# Fitting an antibody to a loop-rich glycosyl hydrolase surface

How does a binder grip a surface made largely of loops, where glycines leave the backbone exposed and polar side chains need partners to replace the water they lose? That is the problem at this site on a glycosyl hydrolase family 32 N-terminal domain-containing protein from an uncultured Dysgonomonas species. Nobody has measured binding here, and every structure and outcome below is a computed prediction.

The target, possibly one domain of the protein: MNYGKVISDRRGEGPKVFKWMNKYFMIVDNWNGLGVYSSDDMENWVRQPQNILQGGGNGPDDGTQGQHADVVVSNDRAYIFYFTHPGRVGAAAKTDTPDTRRTTIHVAELKYIKGEIVCNRDLPVYINLK

The starting antibody Fv: VH: QVQLQQSGPGLVKPSGTLSLTCAVSGASVSSGYPWSWVRQSPGRGLEWIGGINGDLRTKYSPSLKSRVTMSVDQPKNQFSLHLTSVTAADTAVYYCARLNNNLDYWGQGTLVTVSS VL: DIQLTQSPSSLSVSVGDRVTITCRASQAIDKVLAWYQQKPGKAPKLLLYAADKLQSGVPSRFSGSGSGTDFTLTISSLQPEDFATYYCQHDYDRPFFGGGTKVEIK

Backbone model:
């Protein structure tokens, strides 16, 4: 398995790794949402074919792709915290203003279905971090 | 149902600018999905030119990056391709397409010929 | 960049034949590969994604296999409407297409 190109999506930053479902996962920024990698040993990584959080969601300030994600695992459930830039829509997106610099933080729950991480950002999330 | 309808001139003079527009129905162009342009020249396969995502970030093929721009017109629900300094090598059928992990919806294609 | 090499470039086949088309990546792309069908004068149509998953509405005679660098598209019993050009495509970093395989009537 060769993953050298993918590790450096944000050149110079190490990817964040989390353990869930008896596997290790790494979620990295991609031009089209977030790339997902899995490993049994944290040395050999397999890229999941489907990105997550591409496009936009329907919630408030959630209308752009997710970025800079971090995942917290609690009670065998995984919660992804991600950023959006809600002012970066339409023609305004190319303007450097406080609105286009503004970021908001969102949370969604990850599911592990048929060997892949799936994320429906529009579902309600009830977080129990114990 | 998402549909993509292309428009733009099919003939461009050398050193001019190729400009194409893709009108989207059944989805918002601002929905966050990347919107791509792909071309297919005679005797060659398909070549991804680039795309523009919902927060207007662009990514262009390295071989074309210096000559390509893309934009979104949200009121008209359209996205566009501009390719400058064209030569005969840019003669191709141009397609717009939506990138949702894969190129799942395509425009009808526009043959653009670069000729004096 | 991760290049895709398809083989063969063309096939002459008959209705009912089993057709196998290969796609080789210059570096491992795991299962991040799609297959498209294109008929003359038409836009490409997505057939398979994630190497082996059928797009909705695609007949079950189409199947895909492979992981890493070597991938195969199979048509188990060719039908008259399957004469077309087939392209593989990865989006490991950005969309890249193979050179195509033209499937022609013998």
């Amino acid at each position: 398995m060769n993953y050298g190109k993918v590790i450096s999506d944000r050149r110079g930053e190490g990817p964040k790794v989390f353990k869930w479902m008896n596997k290790y996962f790494m979620i990295v920024d991609n031009w089209n949402g977030l790339g997902v990698y899995s490993s049994d040993d944290m040395e050999n990584w397999v890229r999941q074919p489907q990105n997550i959080l591409q496009g936009g969601g329907n919630g408030p300030d959630d209308g752009t792709q997710g970025q800079h994600a971090d995942v917290v695992v609690s009670n065998d459930r995984a919660y992804i915290f991600y950023f959006t830039h809600p002012g970066r829509v339409g023609a305004a997106a190319k303007t450097d203003t406080p609105d286009t610099r503004r970021t908001t933080i969102h949370v969604a729950e990850l599911k592990y279905i048929k060997g892949e991480i799936v994320c429906n950002r529009d579902l309600p999330v009830y977080i129990n971090l114990k | 149902q998402v549909q993509l309808q292309q428009s733009g001139p099919g003939l461009v003079k050398p050193s001019g600018t190729l400009s194409l527009t893709c009108a989207v129905s059944g989805a918002s162009v601002s929905s966050g999905y990347p919107w791509s342009w792909v071309r297919q020249s005679p005797g060659r396969g398909l070549e991804w030119i680039g795309g523009i995502n919902g927060d207007l970030r662009t990514k262009y093929s390295p071989s074309l990056k210096s000559r390509v721009t893309m934009s979104v017109d949200q009121p008209k629900n359209q996205f566009s391709l501009h390719l400058t300094s064209v030569t005969a090598a840019d003669t191709a059928v141009y397609y717009c397409a939506r990138l949702n992990n894969n190129l799942d919806y395509w425009g009808q294609g526009t043959l653009v010929t670069v000729s004096s | 960049d991760i290049q895709l090499t398809q083989s063969p470039s063309s096939l002459s086949v008959s209705v009912g034949d089993r057709v196998t088309i290969t796609c080789r990546a210059s570096q491992a792309i795991d299962k991040v590969l799609a297959w498209y069908q294109q008929k003359p004068g038409k836009a490409p149509k997505l057939l398979l994604y994630a190497a082996d998953k059928l797009q909705s509405g695609v007949p079950s005679r189409f199947s895909g296999s492979g992981s890493g660098t070597d991938f195969t598209l199979t048509i188990s019993s060719l039908q008259p409407e399957d004469f077309a050009t087939y392209y593989c495509q990865h989006d490991y970093d950005r969309p890249f297409f193979g050179g195509g395989t033209k499937v022609e009537i013998k």

Residues are numbered sequentially along each chain, with no antibody numbering scheme. Each variant is built on and compared with the reference, the best design so far.

## CDR-H3 and CDR-L1 along the target's V46 to Q54 stretch

Problem: What happens when heavy N101→G/light D30→S shortens polar side chains in CDR-H3 and CDR-L1?

Solution: The pair is predicted to be very harmful. In the reference, heavy N101 rests against target Q50 and hydrogen-bonds to target Q54 and the N51 backbone. Light D30 lies against target V46 and R47, bonding to the R47 backbone. The variant has no reliable bound arrangement, perhaps because both chains lose a foothold at once.

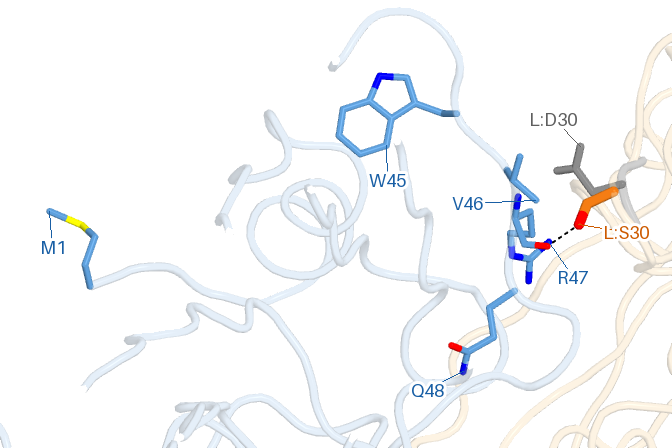
Light D30→S near target W45, V46 and R47, with the old side chain gray, the new one orange and target residues blue. Dashes in these pictures mark polar contacts in a single prediction; the description keeps to bonds found in a majority of the models.

Problem: What does heavy N101→G do alone?

Solution: It is computed to be unfavorable. Glycine keeps the backbone hydrogen bond to target Q54 but loses the side-chain contacts, and light Y49 also leaves target Q50. The asparagine amide, both donor and acceptor, seems well matched to this amide-rich patch. The penalty is milder than the pair's, suggesting that light D30→S adds harm there.

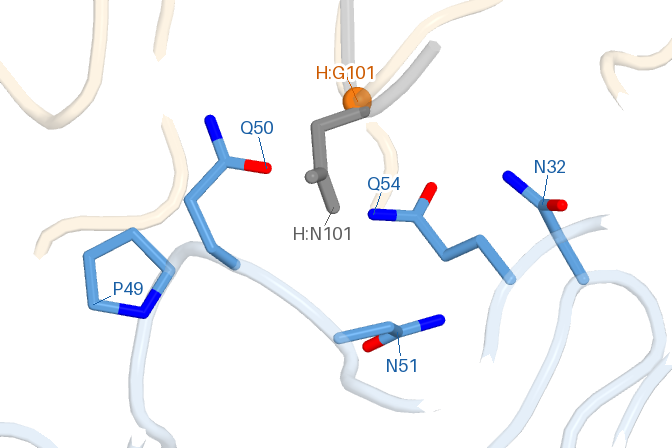
Heavy N101→G beside target Q50, N51 and Q54.

## Around target W31

Problem: How does heavy R57→Y/L99→S, in CDR-H2 and CDR-H3, affect the design?

Solution: The combination is predicted to be harmful. Heavy R57 only grazes target W31, Q65 and Q67, and tyrosine finds no lasting partner. Heavy L99 sits against the target W31 ring, whereas serine merely brushes target N32. Lost nonpolar cover for the tryptophan is a plausible cause, though the two mutations cannot be separated.

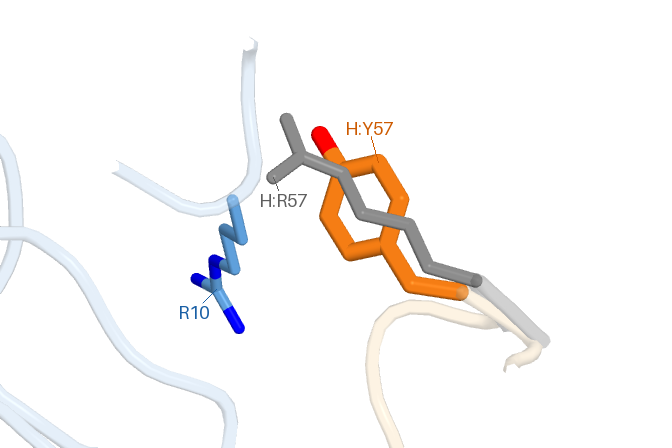
Heavy R57→Y with target R10, the old binder laid onto the new pose.

Problem: What follows from heavy L99→G by itself?

Solution: This mutation is computed to be strongly unfavorable. The leucine that meets target W31 is gone, and no dependable pose emerges. Like serine, glycine cannot cover an indole ring, and it may also loosen CDR-H3.

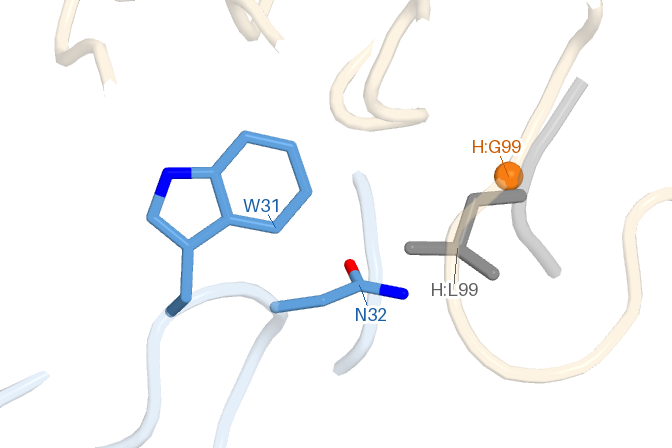
Heavy L99→G next to target W31 and N32.

## CDR-H1 and CDR-H2 against the glycine-containing loops

Problem: How does heavy L56→K, which adds a charge to CDR-H2, fare?

Solution: Lysine here is predicted to be harmful. It keeps leucine's contacts with target G90 and A93 and adds V89. Elsewhere, heavy D55 gains target Q65 and heavy N101 bonds to target Q50, but heavy S31 loses its backbone bond to target G56 and light Y49 leaves Q50. This small nonpolar patch probably offers a charge little compensation.

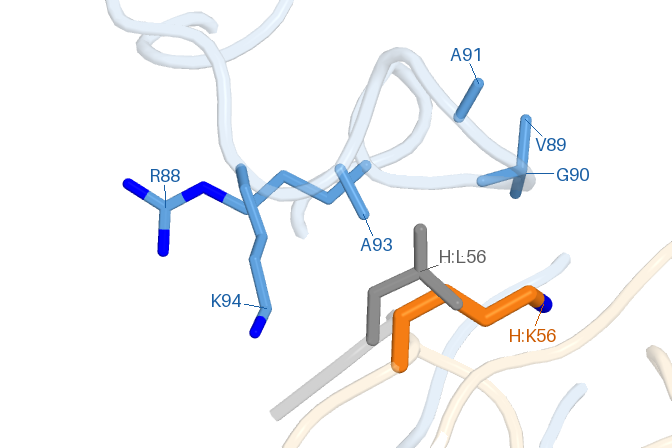
Heavy L56→K beside target V89, G90 and A93.

Problem: What is the effect of heavy G32→V in CDR-H1?

Solution: The valine is computed to be highly unfavorable. Heavy G32 forms a backbone-to-backbone hydrogen bond with target G55, and with valine the complex has no trustworthy pose. Such a close approach of main chains may leave little room for a side chain, or require a conformation easiest for glycine.

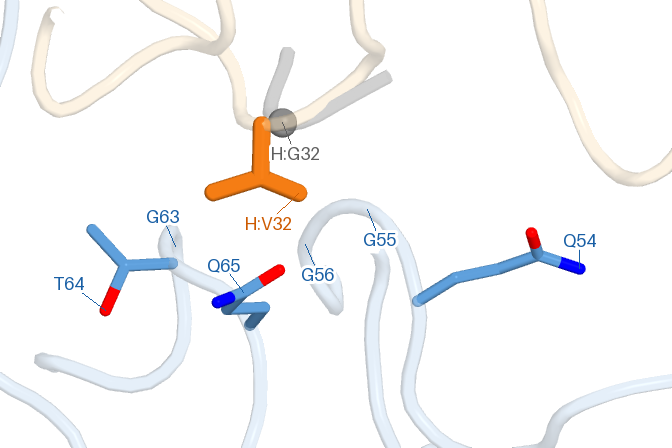
Heavy G32→V facing target G55, G56, T64 and Q65.

Problem: What comes of heavy G54→E/light K31→I, in CDR-H2 and CDR-L1?

Solution: Together they are predicted to be harmful. Heavy G54 hardly reaches target R88 and V89, while glutamate lies against target T64, hydrogen-bonds to Q65 and pairs its backbone with G90. Light I31 settles on target P49, which lysine only skims, and heavy Y33 gains target Q54. However, heavy L56 loses target A93, and light D30 and V32 stop packing against target R47. Those losses may outweigh the gains, but this variant alone cannot say which mutation is responsible.

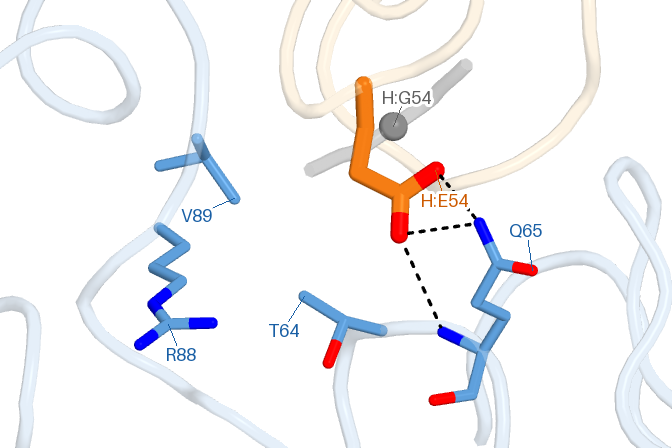
Heavy G54→E among target T64, Q65, R88 and V89.

## CDR-L3, CDR-H1 and CDR-H3

Problem: Does light D91→S, removing a CDR-L3 charge, change anything?

Solution: It is predicted to be harmless, with no real benefit, so the reference stays. The aspartate has only a glancing contact with target R47, and serine has no steady partner. Heavy Y33 gains target Q54. Despite the nearby arginine, this acid seems to contribute little.

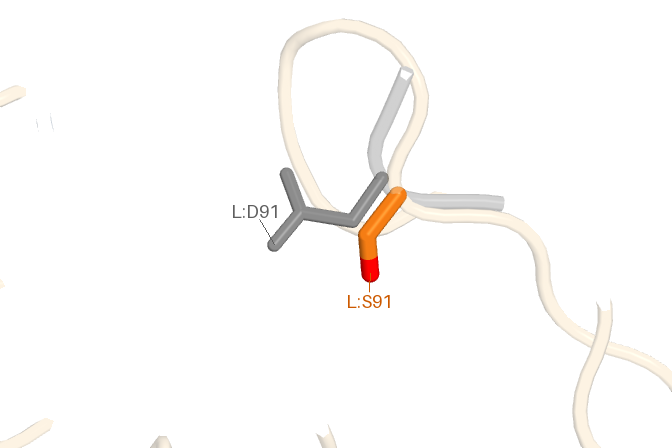
Light D91→S, with no target residue close enough to be drawn.

Problem: What happens when heavy G32→D/N101→K places opposite charges in CDR-H1 and CDR-H3?

Solution: The result is computed to be very unfavorable. Heavy D32 touches target G55, T64 and Q65 and bonds to the Q65 backbone, but glycine's backbone bond to G55 disappears. Heavy K101 lies along target Q50 and Q54 without asparagine's hydrogen bonds, and light Y49 leaves Q50. The blame cannot be divided, although the earlier single mutations suggest that both original residues matter.

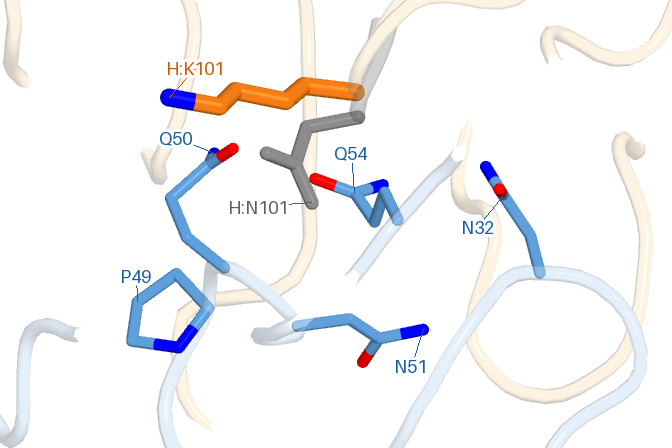
Heavy N101→K near target Q50, N51 and Q54.

## The CDR-H2 tip and the light chain's R47 contact

Problem: How does heavy G54→E behave without an accompanying mutation?

Solution: It is predicted to be helpful, and this variant becomes the reference. Where glycine scarcely meets the target, glutamate rests on target T64 and makes a backbone-to-backbone bond with G90, apparently filling unused space between two loops. The contrast with the earlier pair points to light K31→I as the liability in that combination.

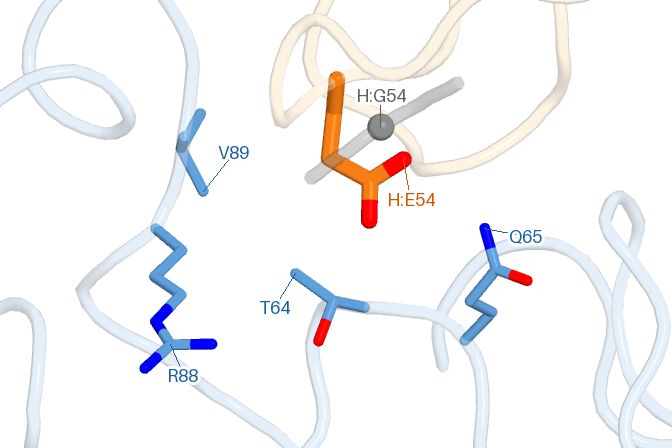
Heavy G54→E with target T64, Q65, R88 and V89.

Problem: What does an aromatic ring do in CDR-L1, through light D30→F?

Solution: The ring is computed to be unfavorable. In the current reference, light D30 contacts target Y3 and V46 and bonds to the R47 backbone. Phenylalanine touches all of these residues but cannot form that bond. Light V32 also loses target R47, while heavy Q74 gains target G90. Added surface apparently does not replace the polar contact.

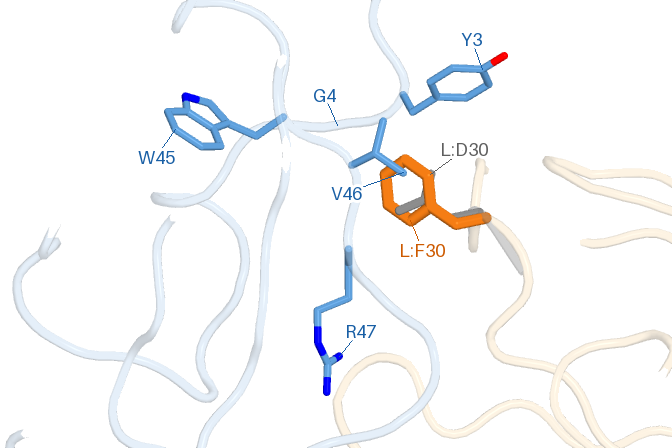
Light D30→F beside target Y3, V46 and R47.

Problem: How does heavy D55→Y/N102→K, in CDR-H2 and CDR-H3, turn out?

Solution: This pair is predicted to be helpful and is carried forward as the new reference. Heavy D55 contacts just target R88. Tyrosine spreads across target T64, Q65, H85 and R88, hydrogen-bonding to T64 and the H85 backbone. Heavy K102 bonds to target Q50, where asparagine has no regular partner.

Heavy S30 and S31 also gain target V89 and G55 respectively, and the heavy N100 backbone bonds to target Q50, which light Y49 releases. Tyrosine's broad ring and polar tip appear to suit this niche, but the credit belongs to the pair.

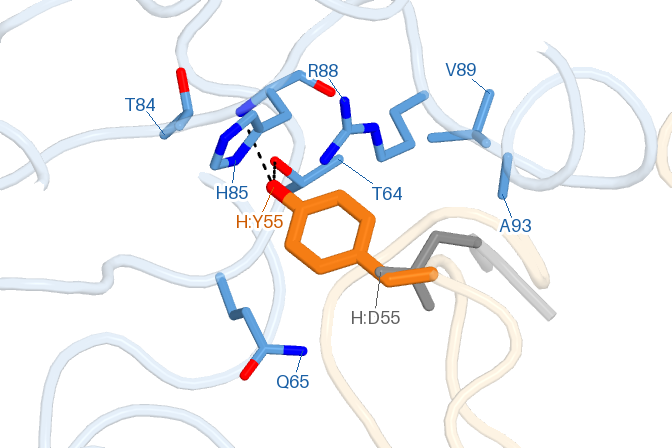
Heavy D55→Y among target T64, Q65, H85 and R88.

Problem: What results from heavy E54→G/light R94→I, which restores a glycine and alters CDR-L3?

Solution: The variant is computed to be strongly unfavorable. In this reference, heavy E54 lies against target T64, Q65 and V89 and bonds to the side chain and backbone of Q65. Glycine only skims target R88, V89 and G90. Neither residue at light 94 holds a steady target contact.

Heavy Y55, Q74 and L99 pick up contacts with target Q65, G90 and N32 respectively, while heavy N100 loses its backbone bond to target Q50. Removing the glutamate is the likelier cause, given its earlier benefit, though the light mutation may act indirectly.

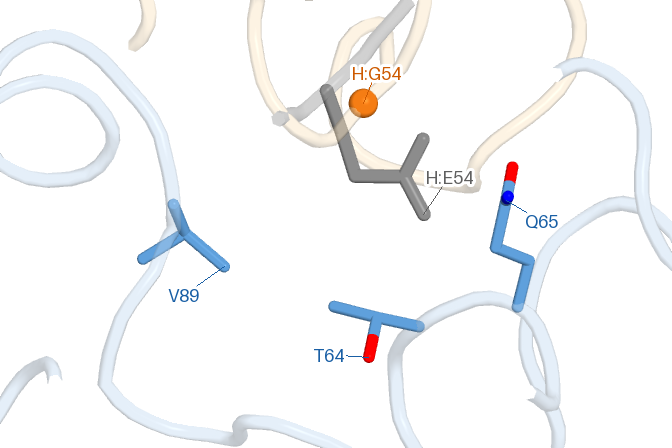
Heavy E54→G near target T64, Q65 and V89.

Problem: How does light D30→Y, a ring bearing a hydroxyl, compare?

Solution: Tyrosine is predicted to be harmful. It keeps aspartate's packing against target V46 and R47, and light K31 gains target P49, but the bond to the R47 backbone is lost. As with phenylalanine, a short carboxylate seems better placed to reach that main chain.

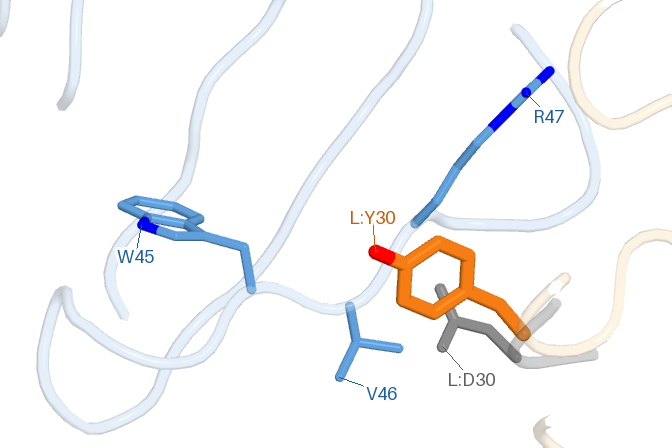
Light D30→Y beside target W45, V46 and R47.

## The whole interface

The best design carries heavy G54→E/D55→Y/N102→K. It is computed to be far more favorable than the start, with a confidently modelled interface.

Its sequences: VH: QVQLQQSGPGLVKPSGTLSLTCAVSGASVSSGYPWSWVRQSPGRGLEWIGGINEYLRTKYSPSLKSRVTMSVDQPKNQFSLHLTSVTAADTAVYYCARLNNKLDYWGQGTLVTVSS VL: DIQLTQSPSSLSVSVGDRVTITCRASQAIDKVLAWYQQKPGKAPKLLLYAADKLQSGVPSRFSGSGSGTDFTLTISSLQPEDFATYYCQHDYDRPFFGGGTKVEIK

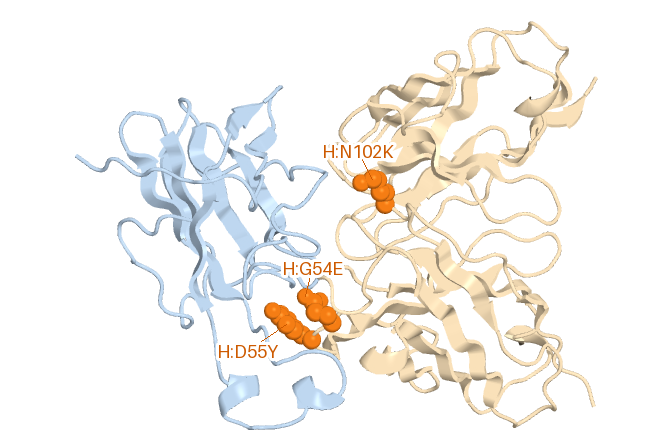
The final complex, with the target pale blue, the binder pale orange and side chains that differ from the start as orange spheres.

## What this target wants

The predictions favor side chains that combine close packing with well-placed hydrogen bonds. Near target T64, Q65 and H85, that means glutamate at heavy 54 and, with less direct support, tyrosine at heavy 55. Target Q50, N51 and Q54 suit an amide at heavy 101. Lysine at heavy 102 joins this network, although it appears only together with the tyrosine.

Elsewhere, the models prefer glycine at heavy 32 against target G55, nonpolar leucine at heavy 56 against target G90 and A93, and aspartate at light 30 for the target R47 backbone. Leucine is also favored at heavy 99, though it no longer steadily contacts target W31 in the best design. Heavy P34, W48, R57 and K59 surround that tryptophan, and light K53 keeps an untested salt bridge to target E116.

The predictions argue against side chains at heavy 32, shrinking heavy 99 or 101, lysine at heavy 56, rings at light 30 and probably isoleucine at light 31. Extra contact tends not to help predicted binding when it costs an existing hydrogen bond to the target's backbone.